Shaping an antibody against the molybdopterin synthase sulfur carrier subunit

The surface this antibody Fv covers on the bacterial molybdopterin synthase sulfur carrier subunit spans strands with exposed hydrophobic side chains, a helical stretch with charged ones, and neighbouring loops.

Target: MEIEVKLFATLRDYLPKGSSRFSCKMKVDGSTRVQDILSRLKIPEEMPKIILVNGVHGKKDQLLKEGDVLSIFPPVAGG

Starting antibody: VH: QITLKESGPTLVKPTQTLTLTCTFSGFSLDPDDDEDSWIRQPPGKALEWLASIIESVAKFYNPSLKSRLTVTKDTSKNQVVLTMTNMDPVDTATYYCARWSSSENDYWGQGTLVTVSS VL: DIQMTQSPSSLSTSVGDRVTITCRASQDIKNYLAWYQQKPGKAPKLLIYDATSLQSGVASRFSGSGSGTDFTFTISSLQPEDVATYFCQQDREIVPTFGQGTKLEIK

Predicted starting complex, target first:
Amino acid sequence: MEIEVKLFATLRDYLPKGSSRFSCKMKVDGSTRVQDILSRLKIPEEMPKIILVNGVHGKKDQLLKEGDVLSIFPPVAGG
Amino acid sequence: QITLKESGPTLVKPTQTLTLTCTFSGFSLDPDDDEDSWIRQPPGKALEWLASIIESVAKFYNPSLKSRLTVTKDTSKNQVVLTMTNMDPVDTATYYCARWSSSENDYWGQGTLVTVSS
Amino acid sequence: DIQMTQSPSSLSTSVGDRVTITCRASQDIKNYLAWYQQKPGKAPKLLIYDATSLQSGVASRFSGSGSGTDFTFTISSLQPEDVATYFCQQDREIVPTFGQGTKLEIK
Repeated sequence: MEIEVKLFATLRDYLPKGSSRFSCKMKVDGSTRVQDILSRLKIPEEMPKIILVNGVHGKKDQLLKEGDVLSIFPPVAGG
Repeated sequence: QITLKESGPTLVKPTQTLTLTCTFSGFSLDPDDDEDSWIRQPPGKALEWLASIIESVAKFYNPSLKSRLTVTKDTSKNQVVLTMTNMDPVDTATYYCARWSSSENDYWGQGTLVTVSS
Repeated sequence: DIQMTQSPSSLSTSVGDRVTITCRASQDIKNYLAWYQQKPGKAPKLLIYDATSLQSGVASRFSGSGSGTDFTFTISSLQPEDVATYFCQQDREIVPTFGQGTKLEIK
């Protein structure tokens, strides 16, 4: 299974090499949650962030599936 | 080939509320598209970002103007709408809508000049 | 927010000359800087993103350099069609900000 991950603003620091301007593709399985993606990208769990899955507010413990779009933002400008 | 077009009044009186609509035309508009923004440019001055809506839900506003701004997106109409309250002559500018893509060129509307005067 | 300061505000030079425009950010923006070209009555056109990356379809005479707070935009050999205003923009923050622009003219 594969998802698209979009990271905005300062979170682009965590994109893997070879990513596009603010997105990358990542492989997942039936047990992969949003928090697992955060860990794989080394995004600090304690960092304030807004999480969207397919344009809807998502939770860290939400399971991911084929074709999901995960988007992550800082909550406020001014970092 | 996506096309953006701004529409709304070109003349507004001080204190009135401005409503501008950006209409997207073209192939395959998707409600989960990247970032849609409103940007203005006063005559002879720098561009000023006003607001963005990302993935139809996440909204961000220029902090100096945020009490006056509302951005919404209606994917059934392929429209992004900006509302700006309490207009003043200093708000006279060309207003652009734009779409920022992660993997493609950015797209801009042609702009619409909004004049605020008595 | 992050202030972007461009220099010079205007520049008049000859066809074939090298043009250099600078942009300074009020704080570290790493390489999250873009350069735009704007011709009168037209929307801005993206030339360079991430400080140094040339946008697809943009002529190779345009280039960018720098990181952190100090950035440079260069036209290696000015052409008549390059008469325009040029802006830098940071997008490290969710709230992007723009330089005030540099108006480029031919002598």

Every structure and binding outcome here is computed, and none has been measured. Numbering is sequential along each chain. Antibody residues are marked HC (heavy chain) or LC (light chain), and unmarked residues belong to the target.

The starting antibody is the first running best. Its second HC loop lies over Phe8, Leu52 and Phe73, while its LC loops meet Thr10, Arg12 and Asp13.

When HC D34S, LC D50F and LC E93G are applied, predicted binding persists unchanged. HC Ser34 gives up a salt bridge to Lys6 and packing against Phe22, while LC Phe50 settles against Ser20 and Arg21, possibly compensating. Mutations are carried forward only when the mutant improves on the running best.

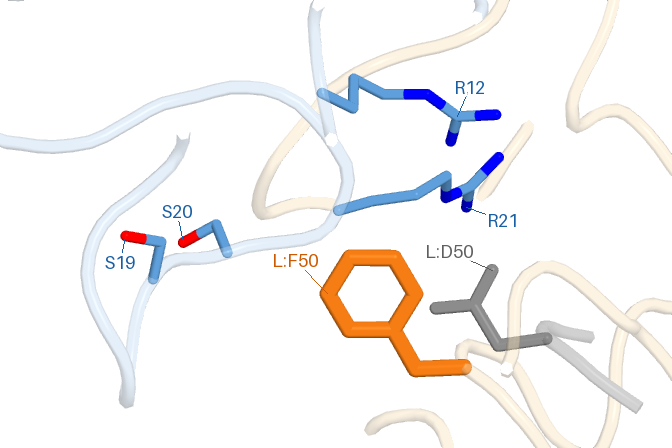
LC D50F beside Arg12, Ser20 and Arg21, with the old side chain gray, the new one orange and target residues blue. Only one of the repeated predictions is pictured each time, with dashes for its possible hydrogen bonds; some don't hold up in repeat predictions, and the text doesn't count them.

In the presence of HC D32H, HC S101F and LC E93T, modelled binding appears unaffected. HC His32 reaches Asn54 and Val69, and its backbone hydrogen-bonds to Lys6, which the aspartate only grazed. Losing the salt bridge from HC Asp106 to Arg21 may offset this.

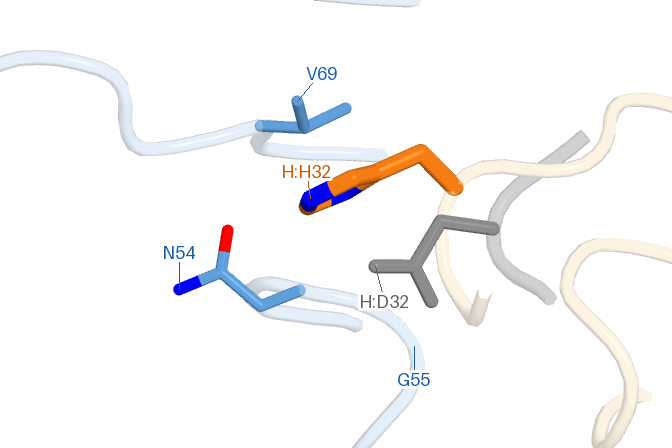
HC D32H beside Asn54, Gly55 and Val69.

For the mutant with HC S102D, LC K30R and LC E93I, predicted affinity holds steady. HC Asp102 adds hydrogen bonds to Ser23 and the backbone of Arg21 and Phe22, but HC Asp106 again releases Arg21. LC Arg30 conserves the positive charge that pairs with Asp13.

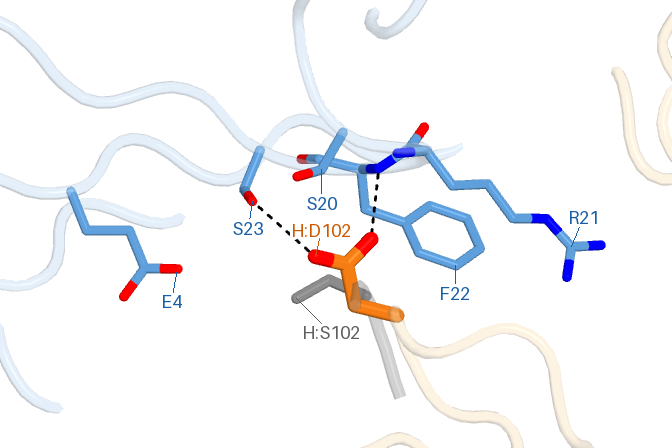
HC S102D beside Arg21, Phe22 and Ser23.

Carrying HC I54E, S101W and S102I, the complex is predicted to be about as stable as the running best. HC Glu54 keeps Phe73 but loses Phe8, and HC position 102 trades Phe22 for Lys6. A new salt bridge from LC Asp50 to Arg12 may help balance the losses.

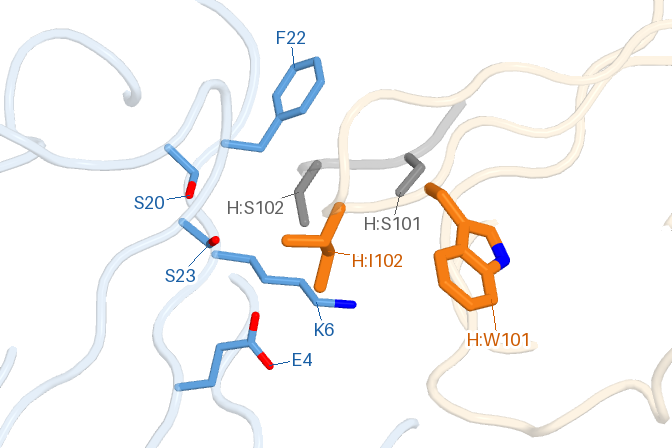
HC S102I and S101W near Lys6 and Phe22.

When HC S28L, HC I54V and LC V95Q are applied, binding is expected to stay much the same. The shorter HC Val54 reaches Phe73 but not Phe8, so the latter contact seems dispensable. Neither of the other new residues engages the target steadily.

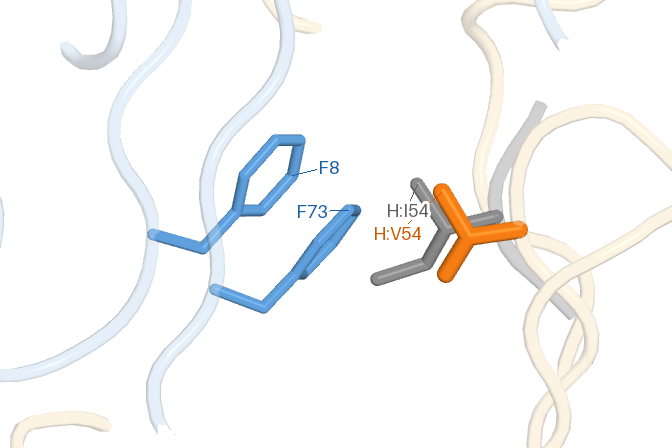
HC I54V beside Phe8 and Phe73.

In the presence of HC W100F alone, computed binding appears unaffected. The tryptophan only brushed Phe22, so a smaller ring has little to lose. Lys6 switches from HC Asp34 to HC Asp33, and HC Asp106 loses Arg21.

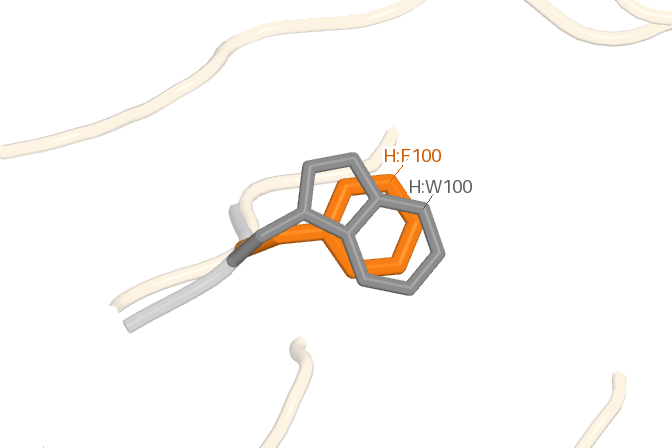
HC W100F, with no target residue near enough to draw.

For the mutant with HC I54V, HC F60D and LC Y32H, predicted affinity declines. No reliable pose emerges, so the new contacts are unknown. Since HC I54V was tolerated earlier, suspicion falls on removing HC Phe60, which rested on Phe73, or LC Tyr32, which lay against Arg12 and hydrogen-bonded to Asp13.

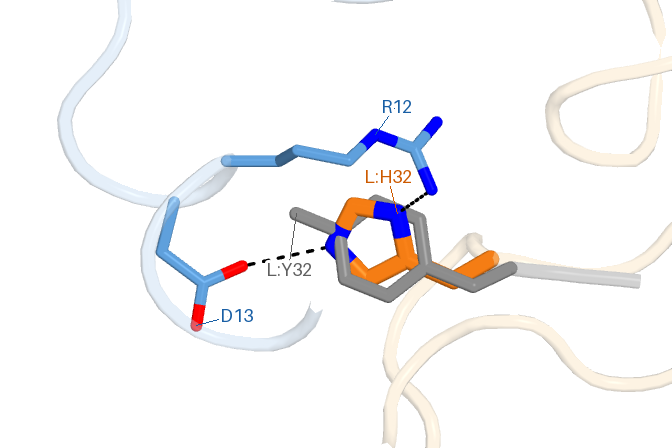
LC Y32H beside Arg12 and Asp13.

Carrying HC D32Y, LC E93S and LC I94V, the modelled complex appears as stable as the running best. HC Tyr32 gains Asn54 and Val69, while LC position 94 exchanges Ala9 for Pro74, one nonpolar partner for another.

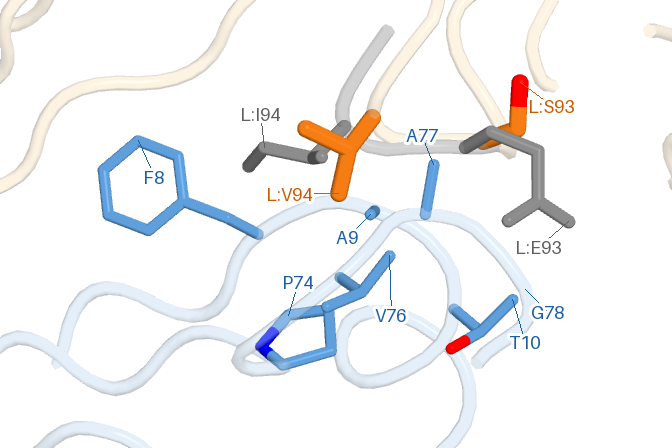
LC I94V and E93S near Ala9, Pro74 and Val76.

When HC S101D, HC S102D and LC R92Y are applied, binding is predicted to strengthen, and this mutant becomes the running best. LC Tyr92 keeps the backbone hydrogen bond with Thr10 and replaces a salt bridge to Asp13 with packing and a hydrogen bond. Neither new aspartate makes lasting contact, but the pose shifts: HC Glu104 takes over Arg21 from HC Asp106, and HC Asp33 takes over Lys6. The tyrosine plausibly contributes, though its effect is not isolated.

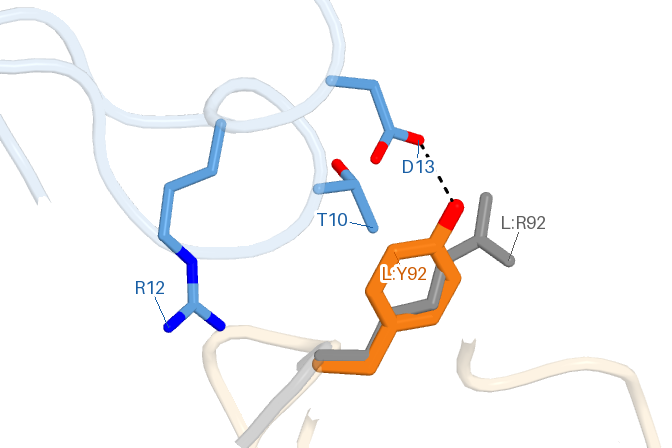
LC R92Y beside Thr10, Arg12 and Asp13.

In the presence of HC D32M, HC K59I and LC D91K, predicted binding is diminished. LC Asp91 formed salt bridges with Arg12 and Arg21; lysine loses them and puts a positive charge near Arg21. That reversal probably outweighs the packing HC Met32 gains on Asn54 and Val69.

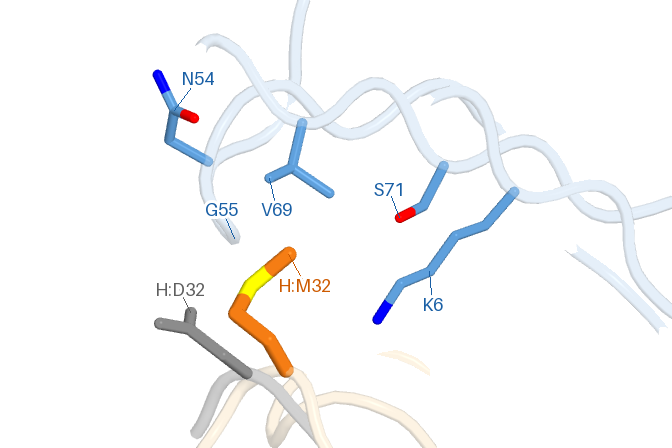
HC D32M beside Lys6, Asn54 and Val69.

For the mutant with HC E55D, V57G and E104Y, computed affinity holds steady. HC Asp55 still hydrogen-bonds to Ser71, but both shortened residues withdraw from Leu52. HC Tyr104 lies against Arg21 without the former salt bridge. New hydrogen bonds from HC Asp102 to the Arg21 backbone may compensate.

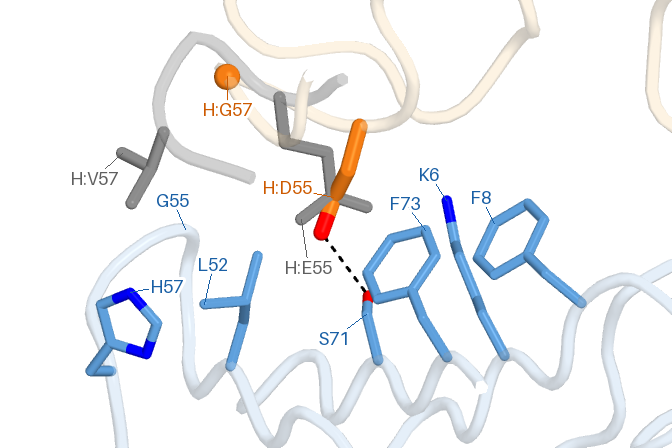
HC E55D and V57G near Leu52, His57 and Ser71.

Carrying HC F60W, LC D91E and LC I94Y, the complex is predicted to be far less stable than the running best. The antibody cannot be placed with confidence. All three side chains grow, so crowding is a reasonable guess: HC Phe60 and LC Ile94 already met Val76, and LC Asp91 already reached Arg12 and Arg21.

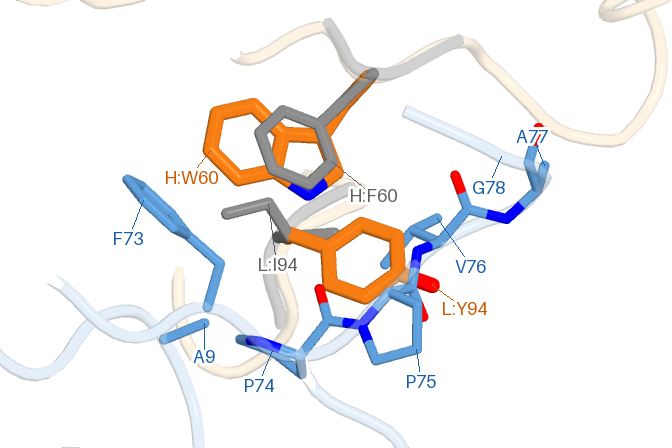
HC F60W and LC I94Y laid onto the earlier design's pose, near Ala9, Phe73 and Val76.

When HC D32R, V57D and E104Y are applied, binding is expected to strengthen, giving a new running best. HC Arg32 lies against Asn54 and Val69, with its backbone bonded to Lys6. HC Asp57 retains the valine's packing, adds Val56, and hydrogen-bonds to the backbone of Gly55 and His57. HC E104Y and similar contacts from HC position 32 appeared earlier without a gain, which suggests, without proving, a role for HC Asp57.

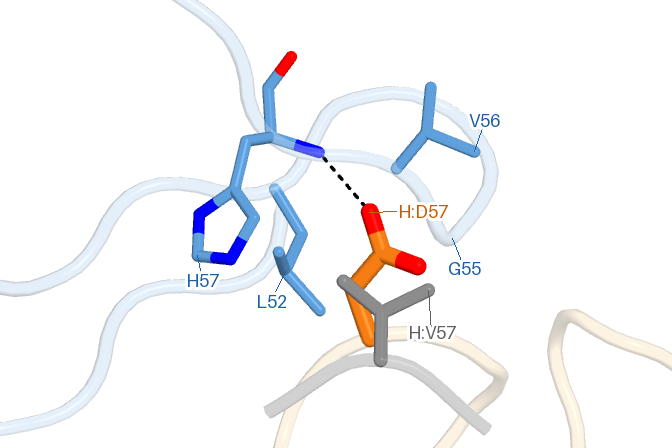
HC V57D beside Leu52, Gly55, Val56 and His57.

In the presence of HC D33V, E55D, W100F and D106G, modelled binding appears enhanced, and all four are carried forward. HC Val33 replaces an unengaged aspartate and nestles against Lys6, Phe8 and Phe22, where the aromatic rings suit a nonpolar side chain. HC Asp55 preserves the Lys6 salt bridge, while HC Arg32 leaves Asn54 and Val69 for Ser20. The valine's packing is a likely cause, but the mutations are not separated.

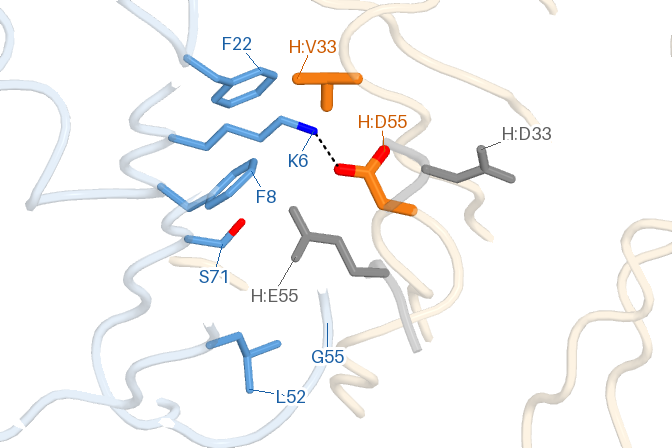
HC E55D and D33V near Lys6, Phe8 and Phe22.

For the LC E93T mutant, predicted affinity improves, making it the running best. The threonine gives up the glutamate's contact with Ala77 and only skims Ala9 and Thr10, but neighbouring LC Tyr92 gains a hydrogen bond to Asp13. The benefit may be indirect and depend on context, since an earlier mutant containing this mutation showed none.

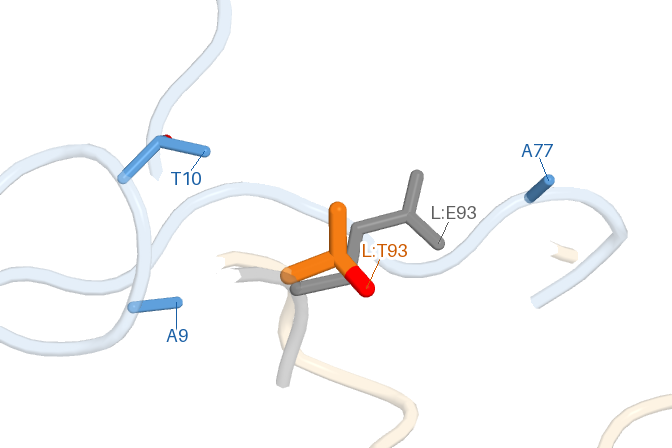
LC E93T near Ala9, Thr10 and Ala77.

Carrying HC F100Q, LC Y32E and LC T93M, the modelled complex appears far less stable than the running best. LC Glu32 forms a salt bridge with Arg12 but forfeits the tyrosine's packing there and its hydrogen bonds to Asp13, probably a poor exchange. HC Val33 also loses Phe22, and the other two mutations may share the blame.

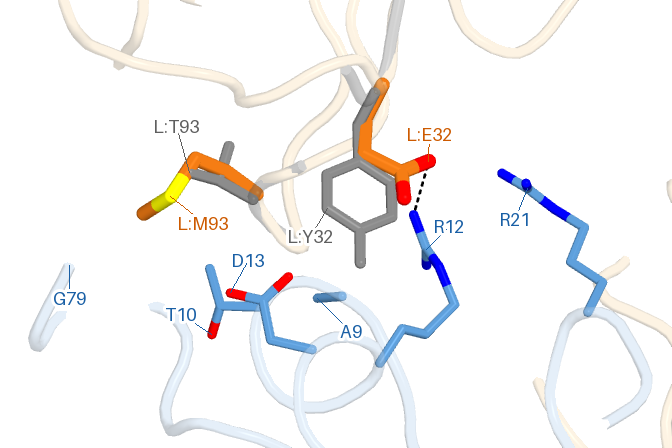
LC Y32E and T93M near Thr10, Arg12 and Asp13.

When HC F60L, HC Y61F and LC I94L are applied, binding is predicted to weaken. HC Leu60 loses Phe73 and scarcely reaches Val76, whereas LC Leu94 keeps its partners and adds Pro74. The missing aromatic ring at HC position 60 is the likeliest explanation.

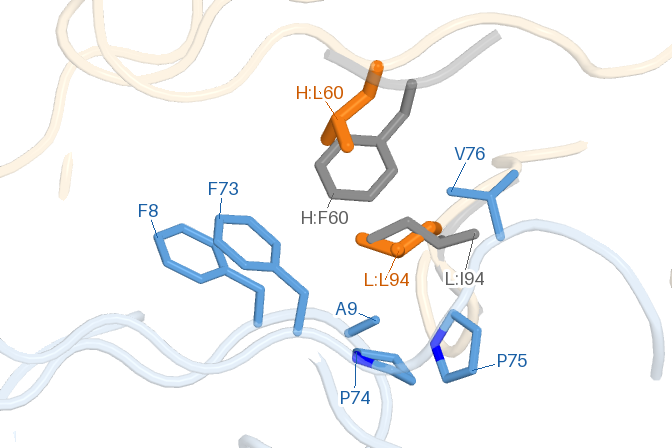
LC I94L and HC F60L near Phe73, Pro74 and Val76.

The best design overall is the one completed by LC E93T, and it is predicted to bind far better than the start. It carries HC D32R, D33V, E55D, V57D, W100F, S101D, S102D, E104Y and D106G, with LC R92Y and E93T.

Final antibody: VH: QITLKESGPTLVKPTQTLTLTCTFSGFSLDPRVDEDSWIRQPPGKALEWLASIIDSDAKFYNPSLKSRLTVTKDTSKNQVVLTMTNMDPVDTATYYCARFDDSYNGYWGQGTLVTVSS VL: DIQMTQSPSSLSTSVGDRVTITCRASQDIKNYLAWYQQKPGKAPKLLIYDATSLQSGVASRFSGSGSGTDFTFTISSLQPEDVATYFCQQDYTIVPTFGQGTKLEIK

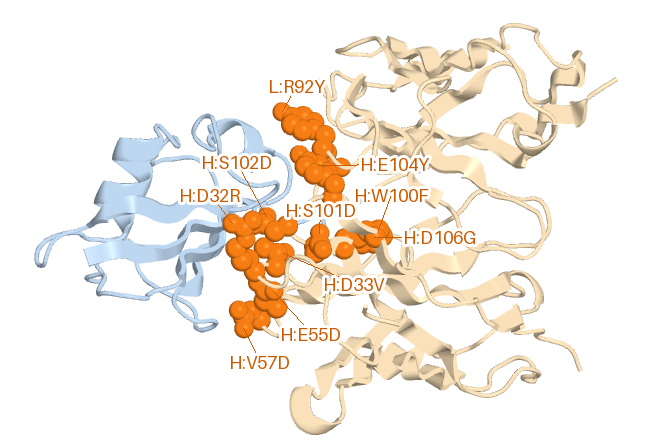
The final complex, with the target pale blue, the antibody pale orange and side chains that differ from the start as orange spheres.

Against this target, the predictions favor nonpolar cover for the hydrophobic surface: valine at HC 33 against Phe8 and Phe22, phenylalanine at HC 60 against Phe73 and Val76, and a branched aliphatic residue at LC 94. On the charged side they favor aspartate at LC 91 for Arg12 and Arg21, and tyrosines at LC 32 and LC 92 that combine packing with hydrogen bonds to Asp13, alongside threonine at LC 93. An acid at HC 55 pairs with Lys6, and aspartates at HC 57 and HC 102 can engage exposed backbone, though their individual worth is uncertain.

The predictions disfavor a positive charge at LC 91, replacing LC Tyr32 or HC Phe60, and enlarging several established contact residues at once. Each of these warnings is inferred from mutants carrying several mutations.